Tuning a Nanobody Against a DUF4065 Protein

The target, a DUF4065 domain-containing protein from Ferruginivarius sediminum: MTNVSSREGVVPTAKAIANFFIEKARDDGIVVDQLKLQKLIFYAHAWHLAYELGPLFPDDIEAWPHGPVIRDVYVEFADNGRLPISRLASDFDGTKPSTGNAPGRTQQLLNAVWSRYKGYTGIQLSNATHGEGEPWSQIQRAYGSLERKPRIPNELIERTFRRKLESAS

The starting nanobody: QVQLVESGGGLVRTGGSLRLSCAASGSNIRVNIRKWYRQAPGLQREWIATIFPDGATNYASSVEGRFTGSRENEETVYLYLNNLEPEDTAVYYCEVLIFSEFAKYWGQGTQVTVSS

A model of the two together, with the target as the first chain:
Amino acid sequence: MTNVSSREGVVPTAKAIANFFIEKARDDGIVVDQLKLQKLIFYAHAWHLAYELGPLFPDDIEAWPHGPVIRDVYVEFADNGRLPISRLASDFDGTKPSTGNAPGRTQQLLNAVWSRYKGYTGIQLSNATHGEGEPWSQIQRAYGSLERKPRIPNELIERTFRRKLESAS
Amino acid sequence: QVQLVESGGGLVRTGGSLRLSCAASGSNIRVNIRKWYRQAPGLQREWIATIFPDGATNYASSVEGRFTGSRENEETVYLYLNNLEPEDTAVYYCEVLIFSEFAKYWGQGTQVTVSS
């Protein structure tokens, strides 16, 4: 008579990942603005792919002038401008999406990503996404202009970040 | 510094079984993914199994049902090789991917030889 699926793992949305980082930042007393938040979400997704865990979220990642952007998260916090983010993102129905139902290994990866990147500013992270050979840079080179905010394919992100694992010692 | 040591390889007859071990040592290995690969002479390295931090496993179709991976703890994983056939002859390699390091490391491999 139970109608609860034991296999109903929830693939988080990008807003859920945003909320994970907003809560971590609050707990650690670290300021996060939209630029930093977007890059944290991007790196979480990229490493999740590189670790062969699959896409972290289903949302598209677009190439904007300041680096990779997830549009739903951008729209959620657009009225914040450059100010620190102090509130959680909301779903359509007003609830606050979370990562609590994500697989344990996904939660462990998110913790590792926070630990690695929490000490960098949004500008530092943005600059890192513009590095030679980075997924954003490859799209920028291929299109010549980012006016149309082209999608950055998961396959490109995964291949690039797997290569980073190969060069580590 | 992280080090990996594979062990448990050897010579076995067709239909036999072996247990391979992969022991990781070093700092910062608490959360990791282990992978098993094998490389037969003259062939490219072939992925055969992944063991996630929580103990969940994935297998290549060529070994599914015959090989079983398990995690004892953060340091040690096993690969149980059952119903071995001559085409399973290879050097078996272990790889560790350490979440906090964003890096992976390889062992030196252990030889498995299956005689007919």
């Amino acid at each position: 008579m139970t109608n609860v699926s034991s296999r109903e793992g929830v693939v988080p949305t990008a807003k859920a990942i945003a909320n994970f980082f907003i809560e971590k930042a609050r707990d650690d007393g670290i300021v996060v603005d939209q630029l930093k938040l977007q890059k944290l979400i991007f790196y979480a997704h990229a490493w999740h792919l590189a670790y062969e865990l699959g896409p972290l979220f289903p949302d598209d990642i677009e190439a904007w002038p300041h680096g990779p952007v997830i549009r739903d998260v951008y729209v959620e916090f657009a009225d914040n401008g450059r100010l620190p983010i102090s509130r959680l993102a909301s779903d359509f129905d007003g609830t606050k999406p979370s990562t609590g139902n994500a697989p344990g290994r996904t939660q462990q990866l998110l913790n590792a990503v926070w630990s690695r990147y929490k000490g960098y500013t949004g500008i530092q992270l943005s600059n890192a996404t513009h590095g030679e050979g980075e997924p954003w840079s490859q799209i920028q080179r291929a299109y010549g202009s980012l006016e149309r905010k082209p999608r950055i394919p998961n396959e490109l992100i995964e291949r690039t970040f797997r290569r980073k694992l190969e060069s580590a010692s | 510094q992280v080090q990996l040591v594979e062990s448990g390889g050897g010579l076995v007859r067709t239909g036999g079984s072996l247990r391979l071990s992969c022991a990781a040592s070093g700092s910062n290995i608490r959360v990791n993914i282990r992978k098993w690969y094998r490389q037969a002479p003259g062939l490219q390295r072939e992925w055969i199994a992944t063991i996630f931090p929580d103990g969940a496993t994935n297998y290549a179709s060529s070994v599914e049902g015959r090989f079983t991976g398990s995690r004892e703890n953060e340091e040690t994983v096993y690969l149980y090789l059952n119903n071995l056939e001559p085409e399973d002859t290879a050097v078996y390699y272990c790889e560790v991917l350490i979440f906090s390091e964003f890096a992976k490391y390889w062992g030196q491999g252990t030889q498995v030889t299956v005689s007919s």

The site is mostly helical. It includes the target's Trp47, Tyr51, the stretch from Gly104 to Arg116, and Arg162, Leu165 and Glu166, with Glu52 and Leu53 in an adjoining loop. The nanobody meets it with all three binding loops, CDR1, CDR2 and CDR3. Numbering is sequential along each chain and follows no antibody scheme.

Nothing here is measured in a lab: every structure and outcome is computed. Each variant carries substitutions in the binder and is compared with the template, the best design so far.

1. Q: What is your verdict on S100D: a help, a hindrance or neither? A: A predicted hindrance. Ser100, in CDR3, has no steady contact, and aspartate only grazes the target's Ala112. The new charge finds no partner, which may be the cost. The template stands.

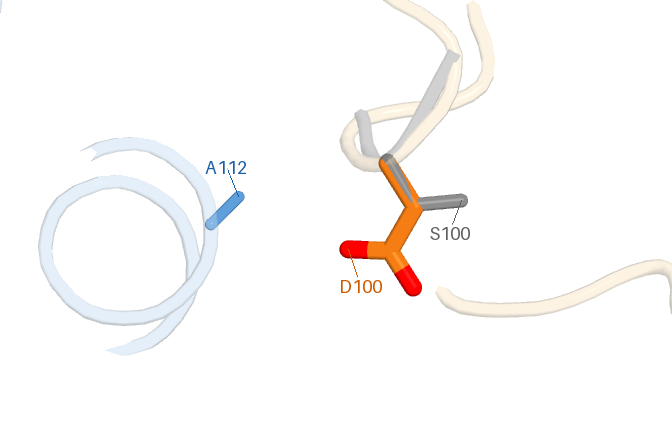
S100D beside target Ala112, with the old side chain gray, the new one orange and target residues blue. In every panel, a dashed line is a polar contact in that particular model; only those that persist from model to model count as bonds in the text.

2. Q: Does F102T improve the fit to the target? A: No, predicted binding worsens sharply. Phe102, in CDR3, nestles among the target's Trp47, Tyr51, Ala112, Val113 and Arg116. With threonine, the binder cannot be placed reliably. A small polar side chain probably leaves this largely hydrophobic pocket unfilled, and Phe102 stays.

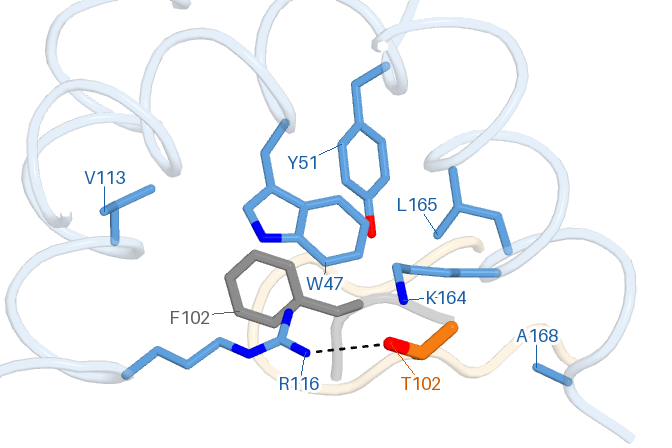
F102T with target residues including Trp47, Tyr51, Val113 and Arg116.

3. Q: With I33M, would you expect a stronger or weaker binder? A: Stronger, by prediction. Ile33, in CDR1, rests against the target's Tyr51, whereas methionine only brushes it, so the contacts do not explain the gain. Met33 joins the template.

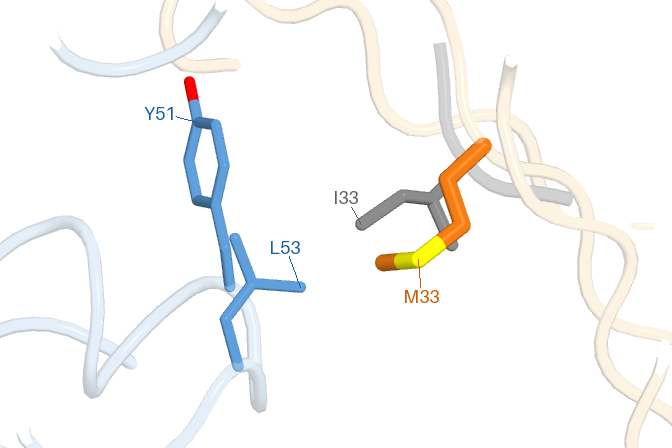
I33M near target Tyr51 and Leu53.

4. Q: Do G55L, L97W, S100D and Y105V together help, hinder or do neither? A: They are predicted to help, and all four enter the template. In CDR3, Leu97 lies against the target's Tyr51 and Leu165; tryptophan keeps both and extends to Glu52 and Arg162. Binder position 55 stays clear of the target, 100 still grazes Ala112, and 105 loses a faint touch on Ser169.

Elsewhere, the binder's Pro53 gains contact with target Gln108, while Asp54 settles against target Gly104 and hydrogen-bonds to the backbone of Arg105. Target Tyr51 loses its hydrogen bond to the Phe99 backbone and its contact with Phe102. The broad tryptophan ring is a plausible contributor, but no substitution is isolated, and S100D was unfavorable alone.

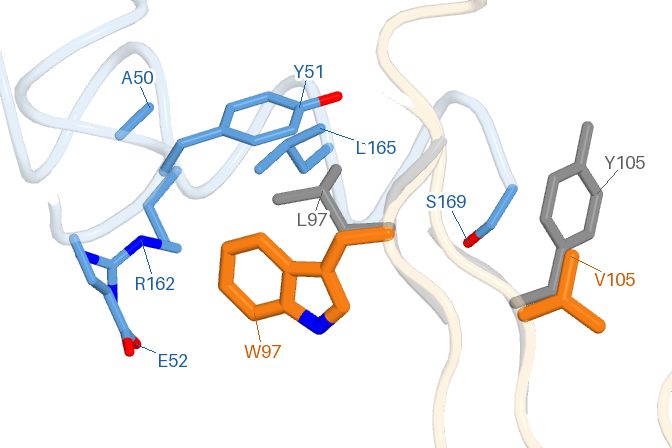
L97W and Y105V with target residues including Tyr51, Glu52, Arg162, Leu165 and Ser169.

5. Q: Do V31A and F52Y make the surfaces more complementary? A: Yes, predicted binding improves, and the template takes both. In CDR1, Ala31 meets the target's Gln108 as valine did. In CDR2, Tyr52 lies on the target's Leu53 and Arg105 as phenylalanine did. A hydroxyl could suit the polar surroundings of an arginine, but the unchanged contacts leave the gain unexplained.

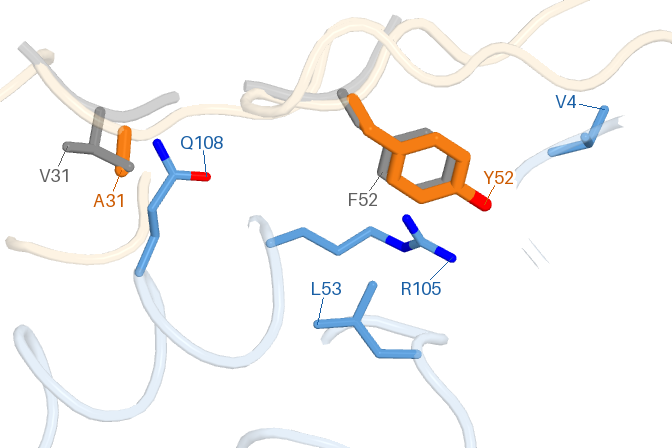
F52Y and V31A with target Val4, Leu53, Arg105 and Gln108.

6. Q: Would P53A, D54A, F99M and F102Y give a stronger or weaker binder? A: Much weaker in the prediction, with no trustworthy placement. In the template, Pro53 touches target Arg105 and Gln108, Asp54 forms a salt bridge with Arg105, and Phe99 covers target Tyr51, Gln108 and Leu109. This variant removes a rigid residue, a charge and a ring while also altering the pocket residue at 102, so the blame cannot be divided. The template is kept.

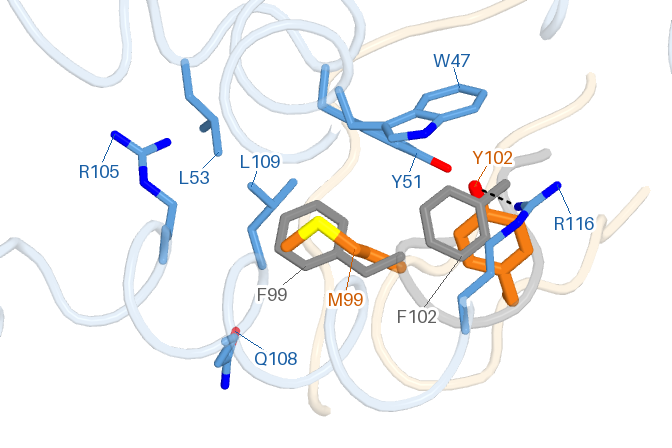
F99M and F102Y with target residues including Trp47, Tyr51, Gln108, Leu109 and Arg116.

7. Q: How would you judge F102M: help, hindrance or neither? A: A hindrance, as modelled. Methionine keeps the contacts with target Trp47, Val113 and Arg116 but gives up Ala112, and the binder's Ala31 loses target Gln108. A flexible hydrophobic chain seems only a partial stand-in for a flat ring. Phe102 remains.

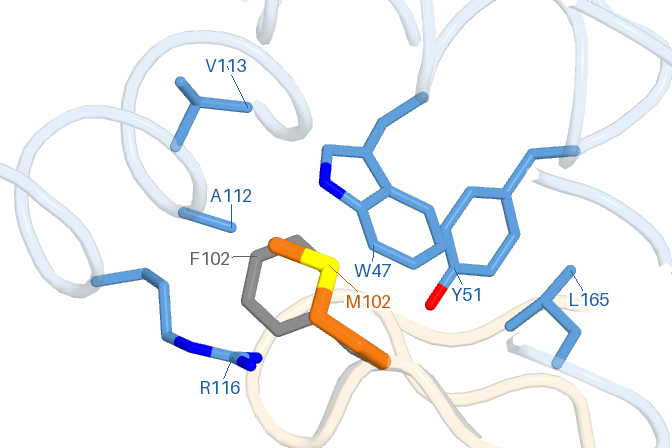
F102M among target residues including Trp47, Ala112, Val113 and Arg116.

8. Q: Do Y52S and D54E improve complementarity? A: No, computed binding falls steeply, and no dependable pose emerges. Serine removes the ring that covers target Leu53 and Arg105. Glutamate retains the negative charge but is longer, and may not reproduce the hydrogen bonds from Asp54 to the backbone of target Gly104 and Arg105. Either could be responsible, and neither is adopted.

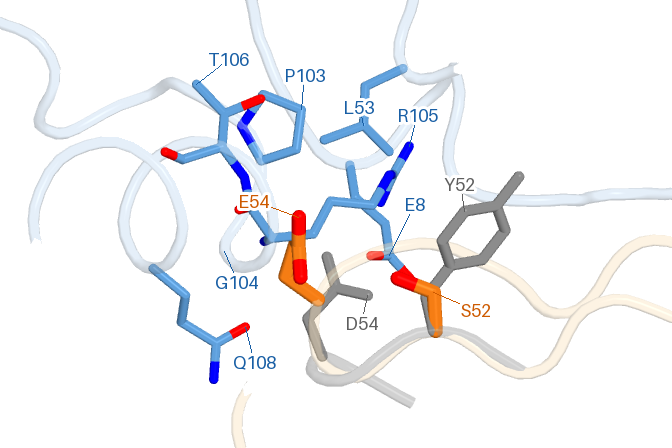
D54E and Y52S laid onto the template's pose, near target Leu53, Gly104 and Arg105.

9. Q: With N58D and F102R, is the result stronger or weaker? A: Far weaker by prediction, and its position on the target is uncertain. Asn58, in CDR2, has no steady contact to lose. Arginine at 102 would bring a positive charge into the hydrophobic pocket, beside the target's own Arg116. That makes it the likelier culprit, though it is not tested alone. The template holds.

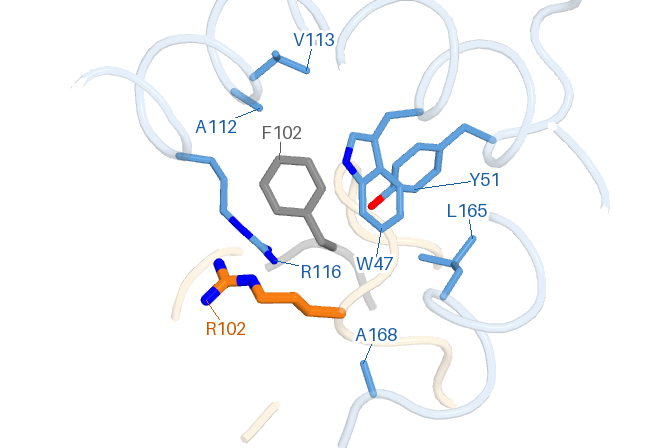
F102R laid onto the template's pose, among target residues including Trp47, Val113 and Arg116.

10. Q: What is your verdict on T57P, N58T, W97L and D100S? A: A large predicted hindrance, with no convincing pose. Leucine is smaller than Trp97, which spans target Tyr51, Glu52, Arg162 and Leu165. Binder positions 57 and 58 make no steady contact and 100 only skims target Ala112, but proline could distort the CDR2 backbone. The causes are entangled, and all four are dropped.

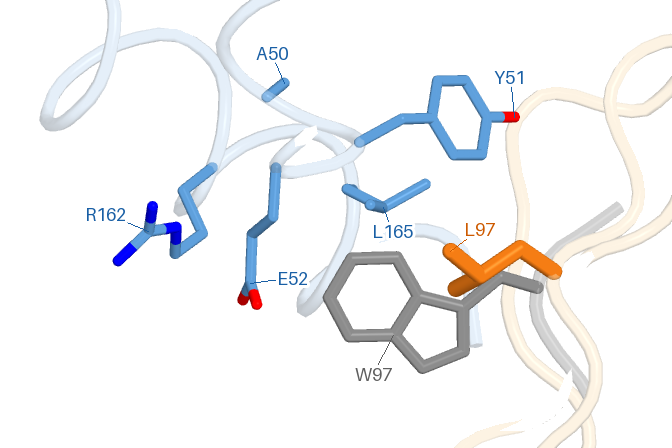
W97L with target Ala50, Tyr51, Glu52, Arg162 and Leu165.

11. Q: Do T57P and D100S on their own improve the fit? A: No, predicted binding is again far worse and the pose unresolved, even with Trp97 in place. Neither position has much direct contact. Earlier designs dock with Ser100, so suspicion falls on proline, which lacks a backbone NH and may disturb the neighboring CDR2 residues that grip target Arg105. The template is unchanged.

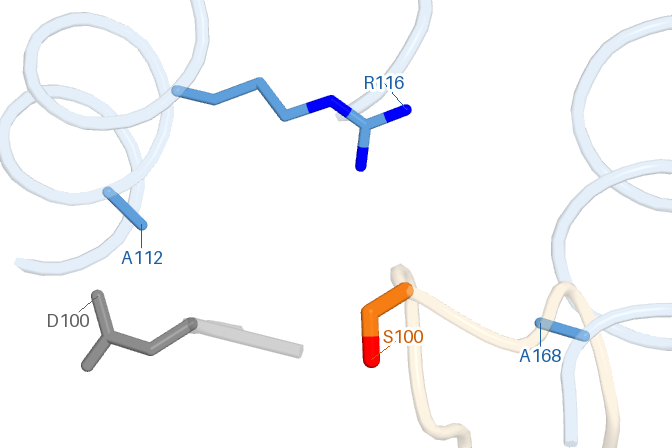
D100S laid onto the template's pose, with target Ala112, Arg116 and Ala168.

12. Q: Would you call the F102I variant a stronger or weaker binder? A: Much weaker, as computed. Isoleucine touches target Trp47 and Arg116 but loses Ala112 and Val113, and the binder's Trp97 loses target Arg162. Hydrophobicity alone appears insufficient: like threonine, isoleucine branches close to the backbone and probably lacks the reach this pocket needs. Phe102 is retained.

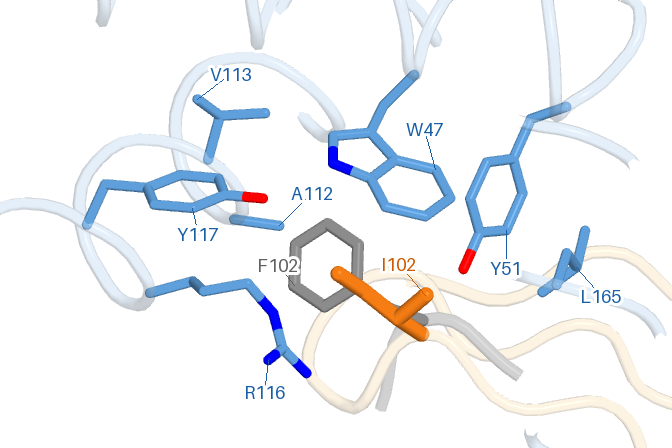
F102I among target residues including Trp47, Ala112, Val113 and Arg116.

13. Q: Are M33I, Y52F, T57I and W97L a help, a hindrance or neither? A: A major hindrance in the prediction. Ile33 contacts target Tyr51, as Met33 now does; Phe52 keeps target Leu53 and Arg105; and Ile57 makes no steady contact. The visible loss is at 97, where leucine holds only target Tyr51 and lets go of Glu52, Arg162 and Leu165. That suggests a role for tryptophan's breadth without isolating it. The template stays.

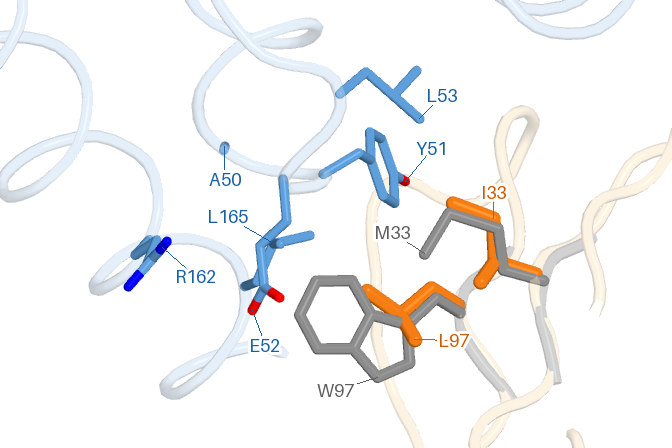
W97L and M33I with target residues including Tyr51, Glu52, Arg162 and Leu165.

14. Q: Do M33I, T57I, W97L and D100S improve the interface? A: No, predicted binding worsens, though less than in the previous variant. Leu97 again reaches only target Tyr51, while contacts at 33, 57 and 100 match the template's. Keeping the binder's Tyr52 may soften the loss, but the two variants also differ at 100. Nothing is carried forward.

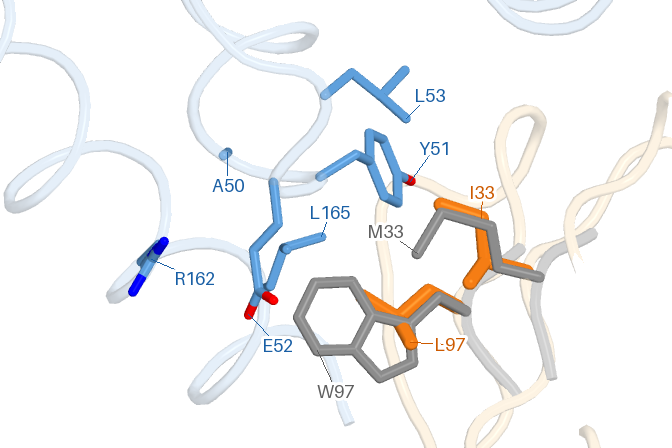
W97L and M33I near target Ala50, Tyr51, Glu52, Leu53, Arg162 and Leu165.

15. Q: With K35G, Y52K, N58T and D100H, do you expect a stronger or weaker binder? A: The prediction is far weaker, with no reliable docking. Glycine removes the salt bridge from Lys35, in CDR1, to target Glu52. Lysine at binder position 52 replaces a ring with a positive charge beside target Arg105. Both are plausible causes, while 58 and 100 have little contact to lose. The template stands.

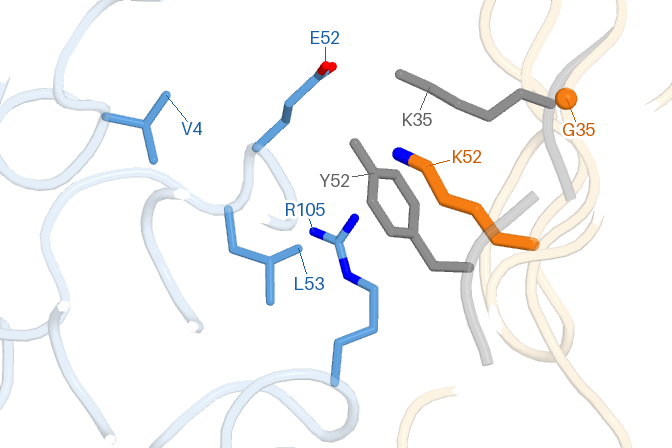
Y52K and K35G with target Val4, Glu52, Leu53 and Arg105.

16. Q: Does F102Y alone help, hinder or do neither? A: It is predicted to hinder. Tyrosine still lies against target Trp47 and Arg116, but trades packing on Ala112 and Val113 for hydrogen bonds to their backbone. Those bonds apparently do not repay the lost packing and the cost of burying a hydroxyl. Phe102 stays.

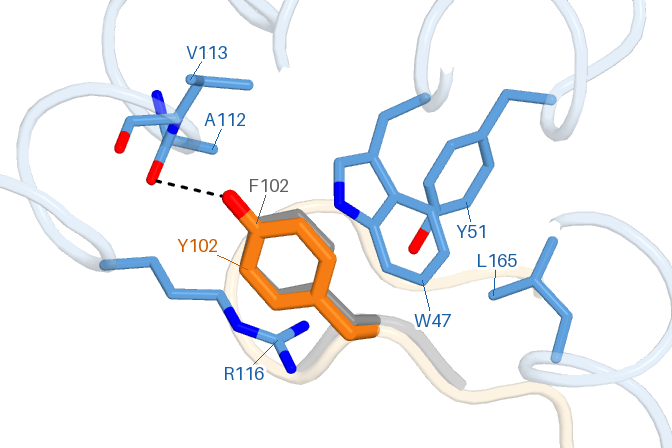
F102Y among target residues including Trp47, Ala112, Val113 and Arg116.

17. Q: Do M33Y, D54G, N58D and I98L improve complementarity? A: No, modelled binding worsens greatly, and no pose is credible. Glycine removes the Asp54 side chain that pairs with target Arg105. Met33 packs on target Tyr51 and the Ile98 backbone hydrogen-bonds to it, so substitutions there might unsettle that patch too. Asn58 has no steady contact. No single cause can be named, and the template is kept.

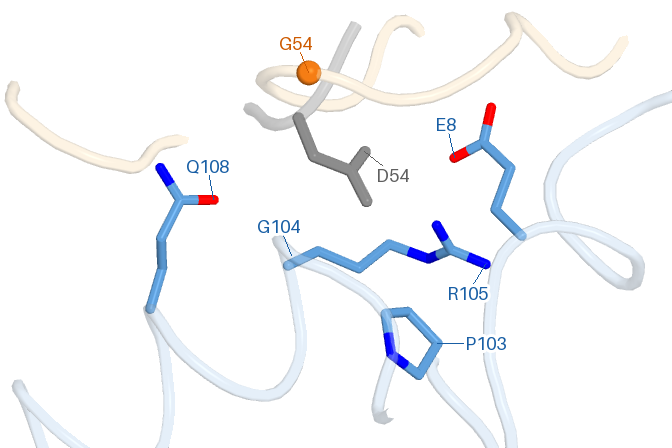
D54G laid onto the template's pose, near target Pro103, Gly104, Arg105 and Gln108.

The best design overall is variant 5, which carries V31A, I33M, F52Y, G55L, L97W, S100D and Y105V. Its interface is confidently modelled, and it is predicted to bind far better than the start.

Its sequence: QVQLVESGGGLVRTGGSLRLSCAASGSNIRANMRKWYRQAPGLQREWIATIYPDLATNYASSVEGRFTGSRENEETVYLYLNNLEPEDTAVYYCEVWIFDEFAKVWGQGTQVTVSS

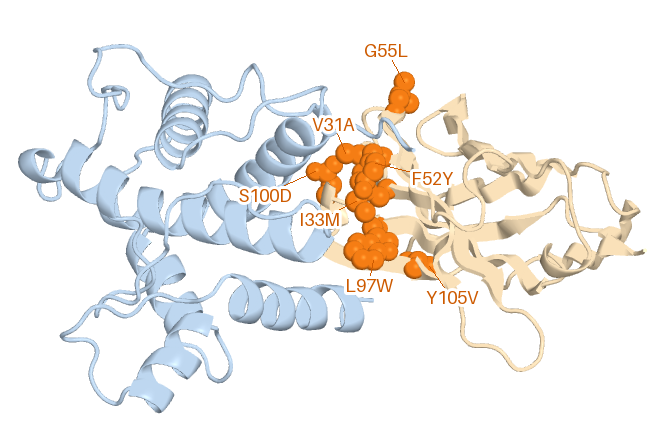
The final complex, with the target pale blue, the binder pale orange and side chains that differ from the start as orange spheres.

What does this target want from a binder? The predictions most clearly favor phenylalanine at 102, filling the pocket of target Trp47, Ala112, Val113 and Arg116. Methionine and tyrosine fall short there, and isoleucine and threonine fall far short. Around target Tyr51, they favor methionine at 33 and, on evidence from combined substitutions, a broad tryptophan at 97. The Phe99 ring and the Ile98 backbone complete that patch.

At target Arg105, the favored arrangement is an aromatic ring at 52, tyrosine in the best design, with Pro53 and a short, acidic Asp54; Ala31 meets nearby target Gln108. The binder's Lys35 and Lys104 pair with target Glu52 and Glu166, though neither salt bridge is tested alone.

The predictions argue against shrinking the aromatic side chains, replacing Asp54, placing positive charges beside the target's arginines or putting proline at 57. Apart from the results at 102, those warnings rest on variants with several substitutions and are correspondingly less certain.